# Design review: a minibinder against a Bacteroidota sulfurtransferase

The target was a sulfurtransferase from Bacteroidota, possibly a single domain of the full protein. The site was made mostly of loops and mixed charged side chains with nonpolar patches.

Target sequence: MKFNRPLITAQELQQHIHQPDFILLDCTIDKVGQSLKEEELQLIPTSLFFDLEGKFSDHSSNLPHTMIDENTFTQEAKQLGINKNSILICYDRWGIYSSPRVWWMFKTMGHNEVYVLDGGLPEWKKNHFEIASDYSQPLKNGDFIAHFQKDWFADTQIMLNAIHDQSKTIIDARSEGRFNGSSPEPRKGLRSGHLPNSKHLFFENVLDDTTYKSKEDLKSIFEKLTKENQENIFSCGSGITASILALASTVAGYKNVKVYDGSWSEWGANENLPIEKNS

Starting minibinder, 90 residues: MEPVTIEDFDEMINLAKQIYERVNPGAKSGKKKKLSPDDDLEFEKMLQEIRSLRNQAFEAFDIGADPSVLDELYRRAKEYYEKIKALAAS

All structures and changes in binding described here were predicted by computation, and none was measured.

The binder's second helix made most of the starting interface, running from the target's K37 and E53, past V32 and P64, to R178 and F203. Its first helix met the target loop carrying P186, R187 and K188. Each round made one change to the reference, meaning the best design up to that point, and was judged against it.

## Where the two helices met the target loops

Round 1 tried I6N in the first helix, where isoleucine rested against the target's P186 and R187. The change was predicted to be deleterious. Asparagine kept the R187 contact and a backbone hydrogen bond formed with P186, but neither it nor the binder's F58 packed against that proline any longer. The binder's N55 also lost its hydrogen bond to target H65. Nonpolar cover for the proline probably mattered more than the added bond.

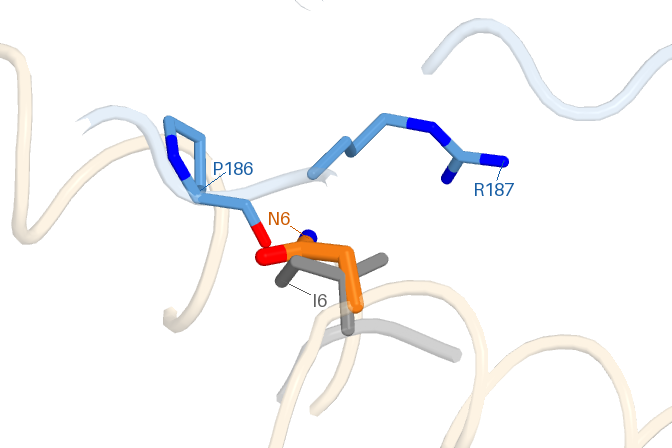
I6N beside target P186 and R187, with the old side chain in gray, the new one in orange and target residues in blue. In every panel, a dashed line is a polar contact in that particular model; the discussion ignores those that don't recur across predictions.

In round 2, A60E replaced a second-helix alanine that lay against the target's V32. The predicted effect was strongly deleterious. The binder could not be placed reliably, so there were no new contacts to read. A long, charged side chain was presumably a poor match for a close approach to valine.

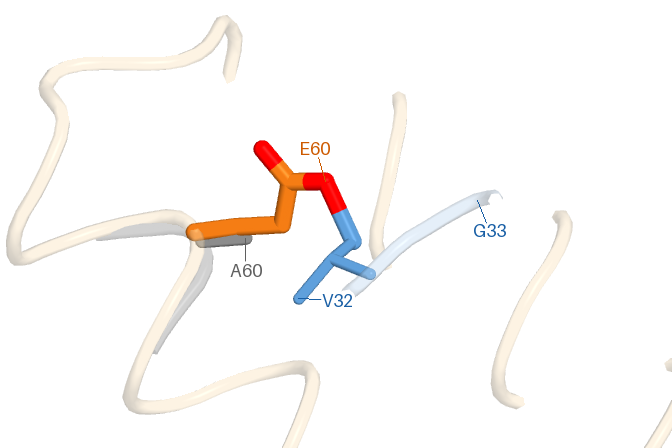
A60E with target V32 and G33.

Round 3 made Q56Y on the same helix. The glutamine lay along the target's D30, K31 and V32 and hydrogen-bonded to the backbone of G33. Tyrosine was predicted to be deleterious. The binder docked differently, with the ring against target R178, S183, P184 and P186 and a hydrogen bond to the P184 backbone. The move suggested that a rigid ring could not reproduce glutamine's fit at the original loop.

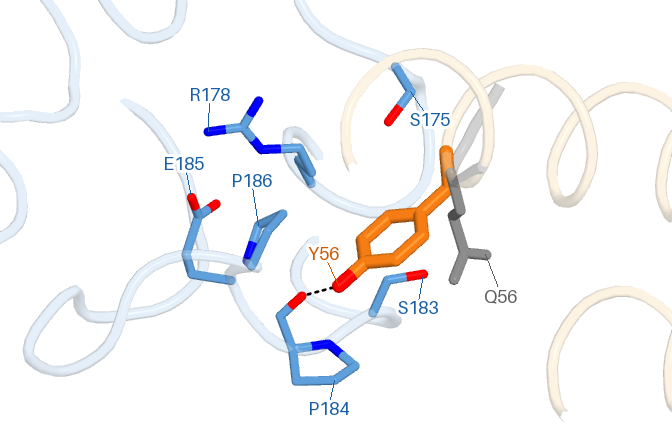
Q56Y, with the old binder laid onto the new pose, near target R178, S183, P184 and P186.

The binder's R51, which leaned on the target's H59, was the subject of round 4. R51W was predicted to be neutral and was not kept. Tryptophan only grazed the histidine, while small gains and losses appeared elsewhere. Close packing at this position seemed to contribute little.

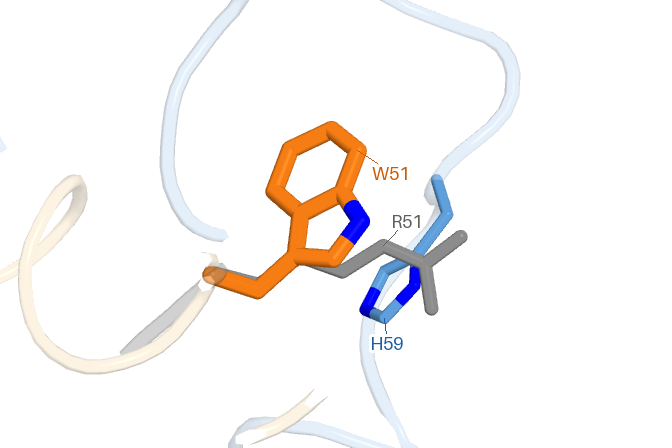
R51W next to target H59.

## The middle of the second helix

Round 5 introduced F58W where phenylalanine sat among the target's P64, P186 and R187. This change was predicted to be beneficial, and the variant became the reference. Tryptophan held those contacts and extended to target L190 and S265. The binder's I6 also gained a backbone hydrogen bond to P186, and its R54 no longer lay close to the like-charged R187. The larger ring probably filled the space between the loops more completely.

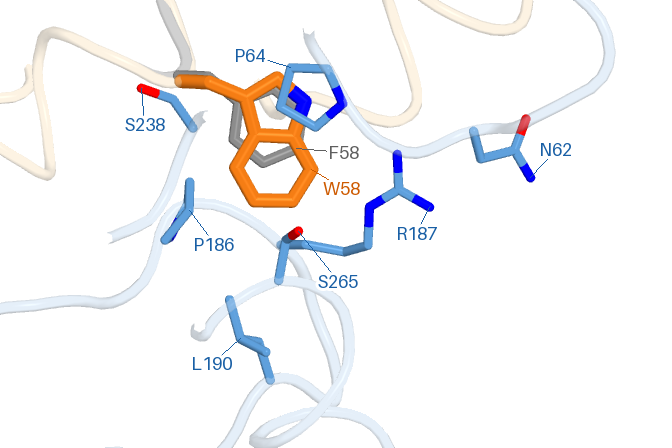
F58W among target P64, P186, R187, L190 and S265.

With W58 in place, round 6 tested Q56W. In this reference the glutamine touched the target's K31 and V32 and still bonded to the G33 backbone. The change was predicted to be strongly deleterious, and no dependable model of the complex emerged. Together with Q56Y, this implied that the position suited a slender hydrogen-bonding side chain better than a bulky aromatic one.

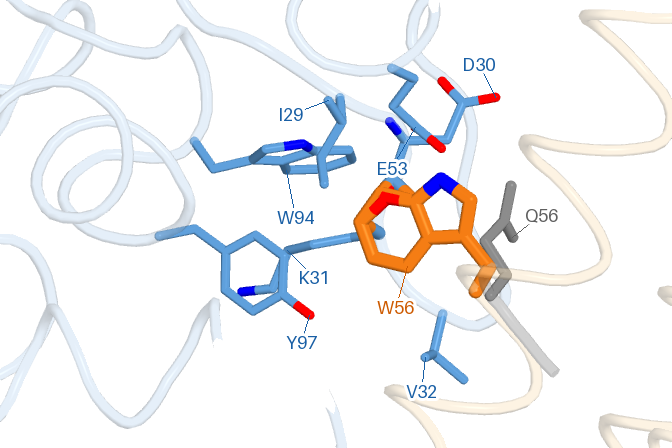
Q56W with nearby target residues, including D30, K31, V32, W94 and Y97.

Round 7 made N55V at an asparagine that hydrogen-bonded to the target's E53 and H65 and also lay against the H65 side chain. The prediction was a strongly deleterious effect. Valine still touched H65 but could form neither bond, and the binder's R54 again approached target R187. Losing the polar pairing was the likeliest cause, although valine's weak preference for helices may have played a part.

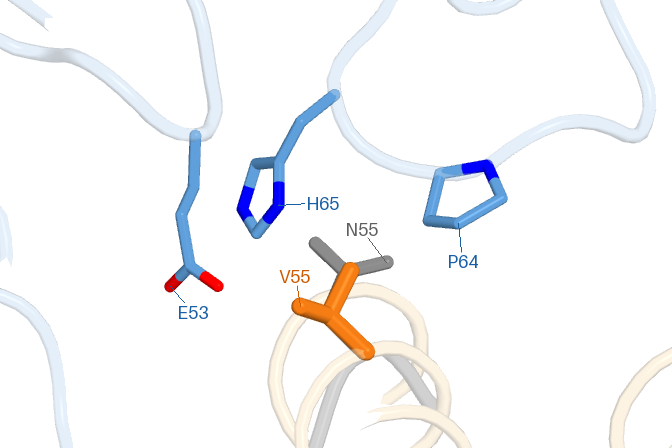
N55V facing target E53, P64 and H65.

In round 8, E59F replaced a glutamate that hydrogen-bonded to the target's S238 and touched I240. Phenylalanine was predicted to be beneficial and was carried forward with W58 as the new reference. Its ring settled among target V32, Y97, F203, S238, I240 and T241, while the binder's I63 and V69 lost touch with V32. This largely nonpolar pocket probably suited a ring better than a carboxylate, which is costly to remove from water even when it finds a hydrogen bond.

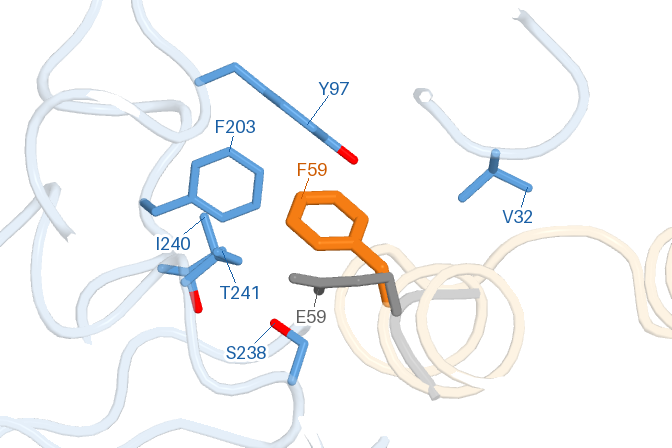
E59F surrounded by target V32, Y97, F203, S238, I240 and T241.

## Along the first helix

Round 9 tried D10I at an aspartate that formed a salt bridge with the target's R187. The change was predicted to be neutral, so the reference stood. Isoleucine gave up the bridge and met target N62, and the binder's N55 picked up contact with target P64. Either the new packing offset the loss or the bridge had been worth little.

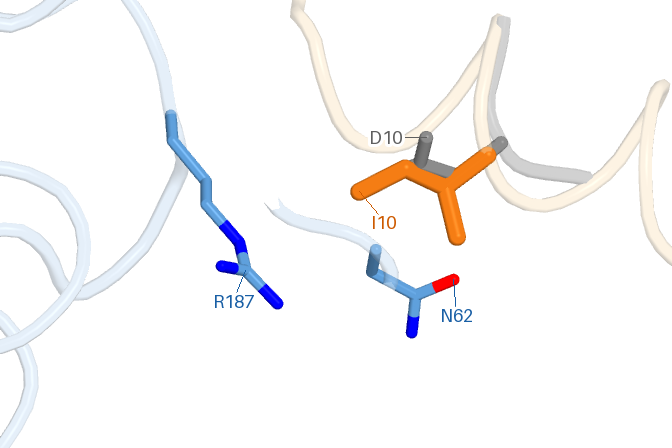
D10I with target N62 and R187.

The binder's K17 hydrogen-bonded to the backbone of target H59, and round 10 tested K17Q. Its predicted effect was neutral, and lysine stayed. The shorter glutamine made no lasting contact with the target, which suggested that the bond was dispensable, as those made by flexible surface side chains often are.

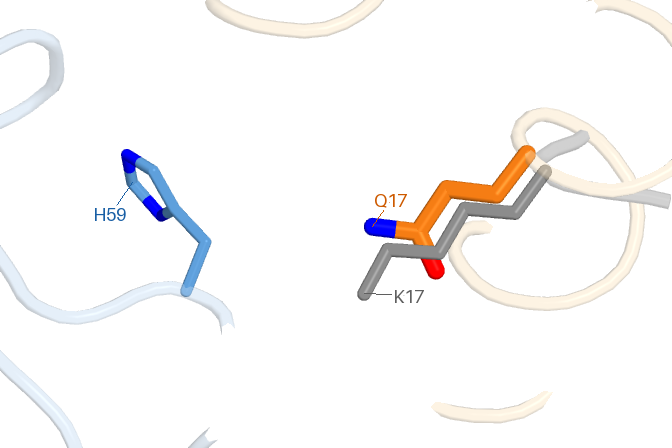
K17Q near target H59.

Round 11 reversed a charge with R22E, at a position with no stable contact to the target. Predicted binding was essentially unchanged, and the change was set aside. Glutamate did not engage the target either, although the binder's D10 now touched target N62. The position was probably too remote for its charge to matter.

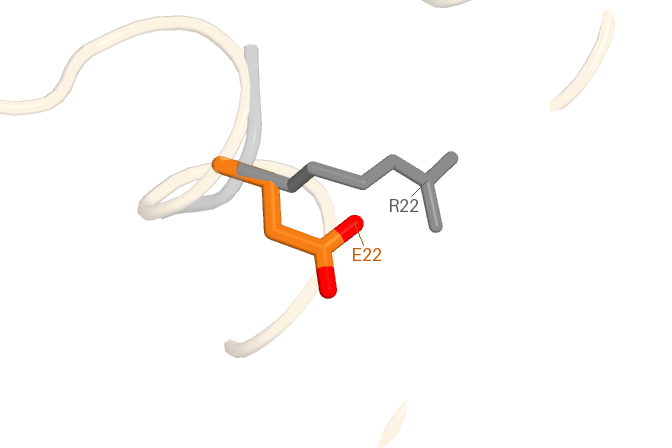
R22E on the binder, with no target residue near enough to draw.

Q18E, in round 12, put a negative charge on another residue that stood clear of the target. It was predicted to be neutral and was not adopted. No contacts appeared or disappeared, as would be expected of a side chain outside the interface.

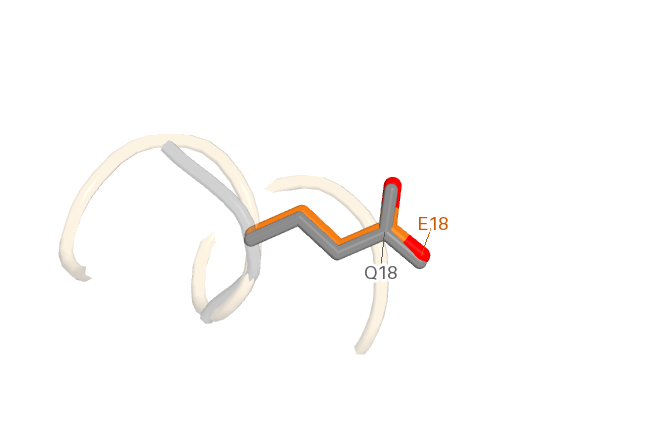
Q18E on the binder, with no target residue within drawing range.

## The binder's N-terminal region and the end of the second helix

Round 13 made T5Y in the loop before the first helix, where threonine only brushed the target's P186. The prediction was neutral, leaving the reference as it was. Tyrosine spread over target P186, R187 and K188, and the binder's D10 touched target N62. The added contacts did not explain the lack of a gain.

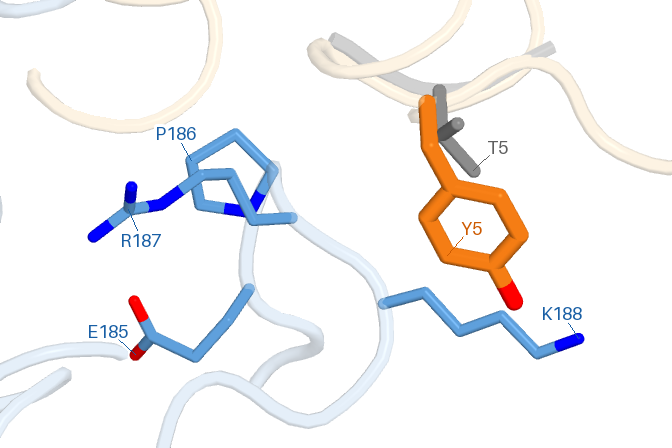
T5Y alongside target E185, P186, R187 and K188.

In round 14, E7Q removed the charge from a first-helix glutamate that lay against the target's R187 and hydrogen-bonded to the K188 backbone. This was predicted to be neutral and was not retained. Glutamine preserved both interactions and also rested on K188, while the binder's D10 and R54 gained contacts with target N62. Despite the basic neighbors, a negative charge seemed unnecessary when an amide could supply the hydrogen bond.

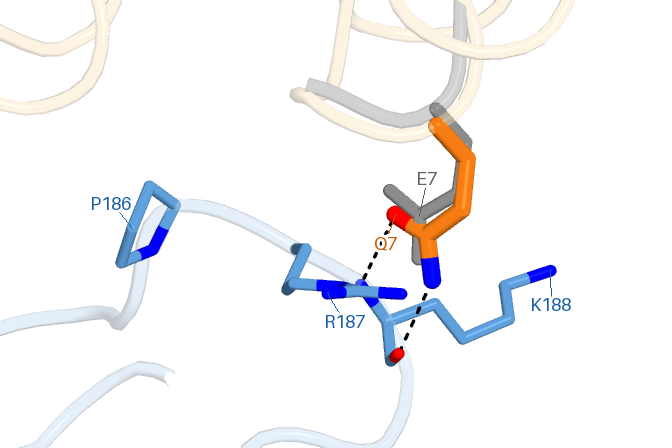
E7Q beside target P186, R187 and K188.

Round 15 tested I63Y at the end of the second helix, where isoleucine nestled against the target's F202 and F203. Tyrosine was predicted to be deleterious. It kept F203 but exchanged F202 for target E204. The compact aliphatic side chain probably fitted the paired phenylalanines better than a longer ring with a polar tip.

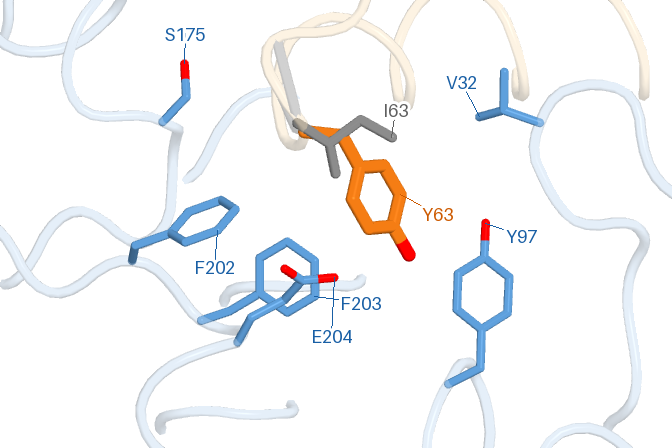
I63Y with nearby target residues, including F202, F203 and E204.

Round 16 made I6M. The isoleucine packed against the target's P186 and R187 and shared a backbone hydrogen bond with P186. The change was predicted to be neutral, so isoleucine remained. Methionine reproduced all of these contacts. Set beside I6N, this suggested that nonpolar character mattered more here than exact shape.

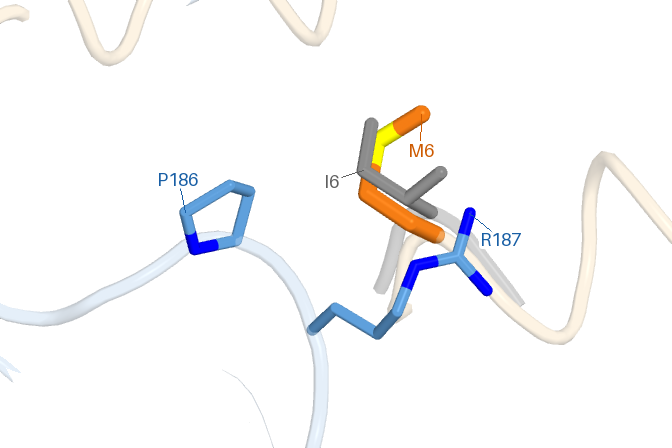
I6M against target P186 and R187.

In round 17, T5M replaced the loop threonine that skimmed the target's P186. Methionine was predicted to be neutral and was not carried forward. It lay against target P186 and R187, but as with tyrosine, more contact brought no clear advantage. Packing from a peripheral, possibly mobile loop may have counted for little.

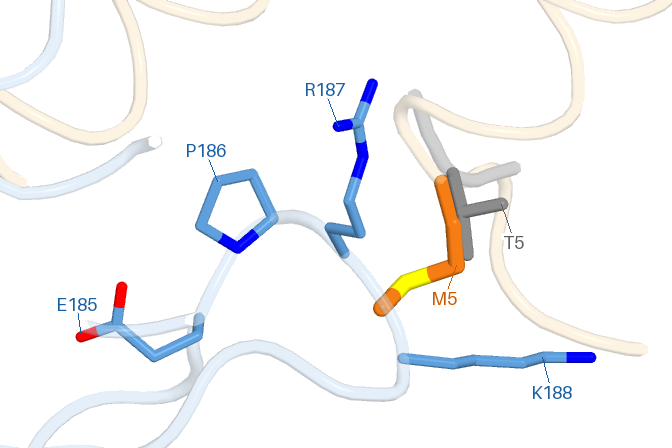
T5M alongside target E185, P186, R187 and K188.

## The interface as a whole

The best design was the reference set in round 8, carrying F58W and E59F. Together these changes were predicted to be strongly beneficial relative to the start, and the interface was modelled with confidence.

Final sequence: MEPVTIEDFDEMINLAKQIYERVNPGAKSGKKKKLSPDDDLEFEKMLQEIRSLRNQAWFAFDIGADPSVLDELYRRAKEYYEKIKALAAS

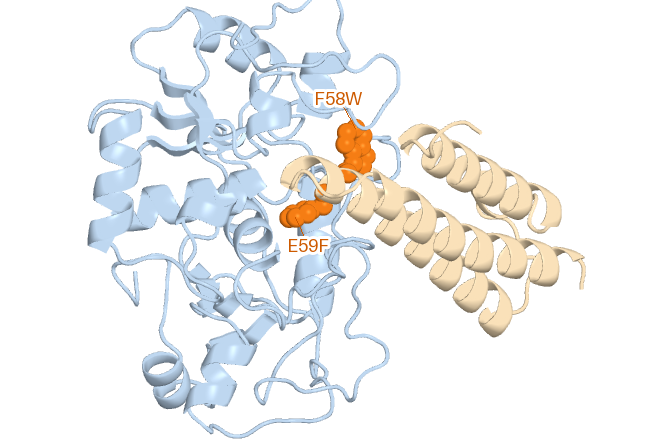
The final complex, with the target in pale blue, the binder in pale orange and the changed side chains, W58 and F59, as orange spheres.

The predictions favored a binder anchored by adjacent aromatic residues on its second helix: tryptophan at 58, reaching between the target's P64, P186, R187 and L190, and phenylalanine at 59, in the pocket lined by V32, Y97, F203 and I240. Around this pair they favored asparagine at binder position 55 to bond with target E53 and H65, glutamine at 56 to meet the target's G33 backbone, and alanine at 60 against target V32. Binder position 63 did better with isoleucine than tyrosine, and position 6 called for a nonpolar side chain, isoleucine or methionine, over target P186. The binder's F61 lay along target P184 to P186 and its D62 formed a salt bridge with target R178, but neither was varied, so their importance remained untested.

Changes at binder positions 5, 7, 10, 17, 18, 22 and 51 left predicted binding about the same, making these the likeliest places to tolerate adjustment. The predictions argued against aromatic bulk at 56 or 63, glutamate at 60, a short polar residue at 6, and giving up the hydrogen bonds at 55.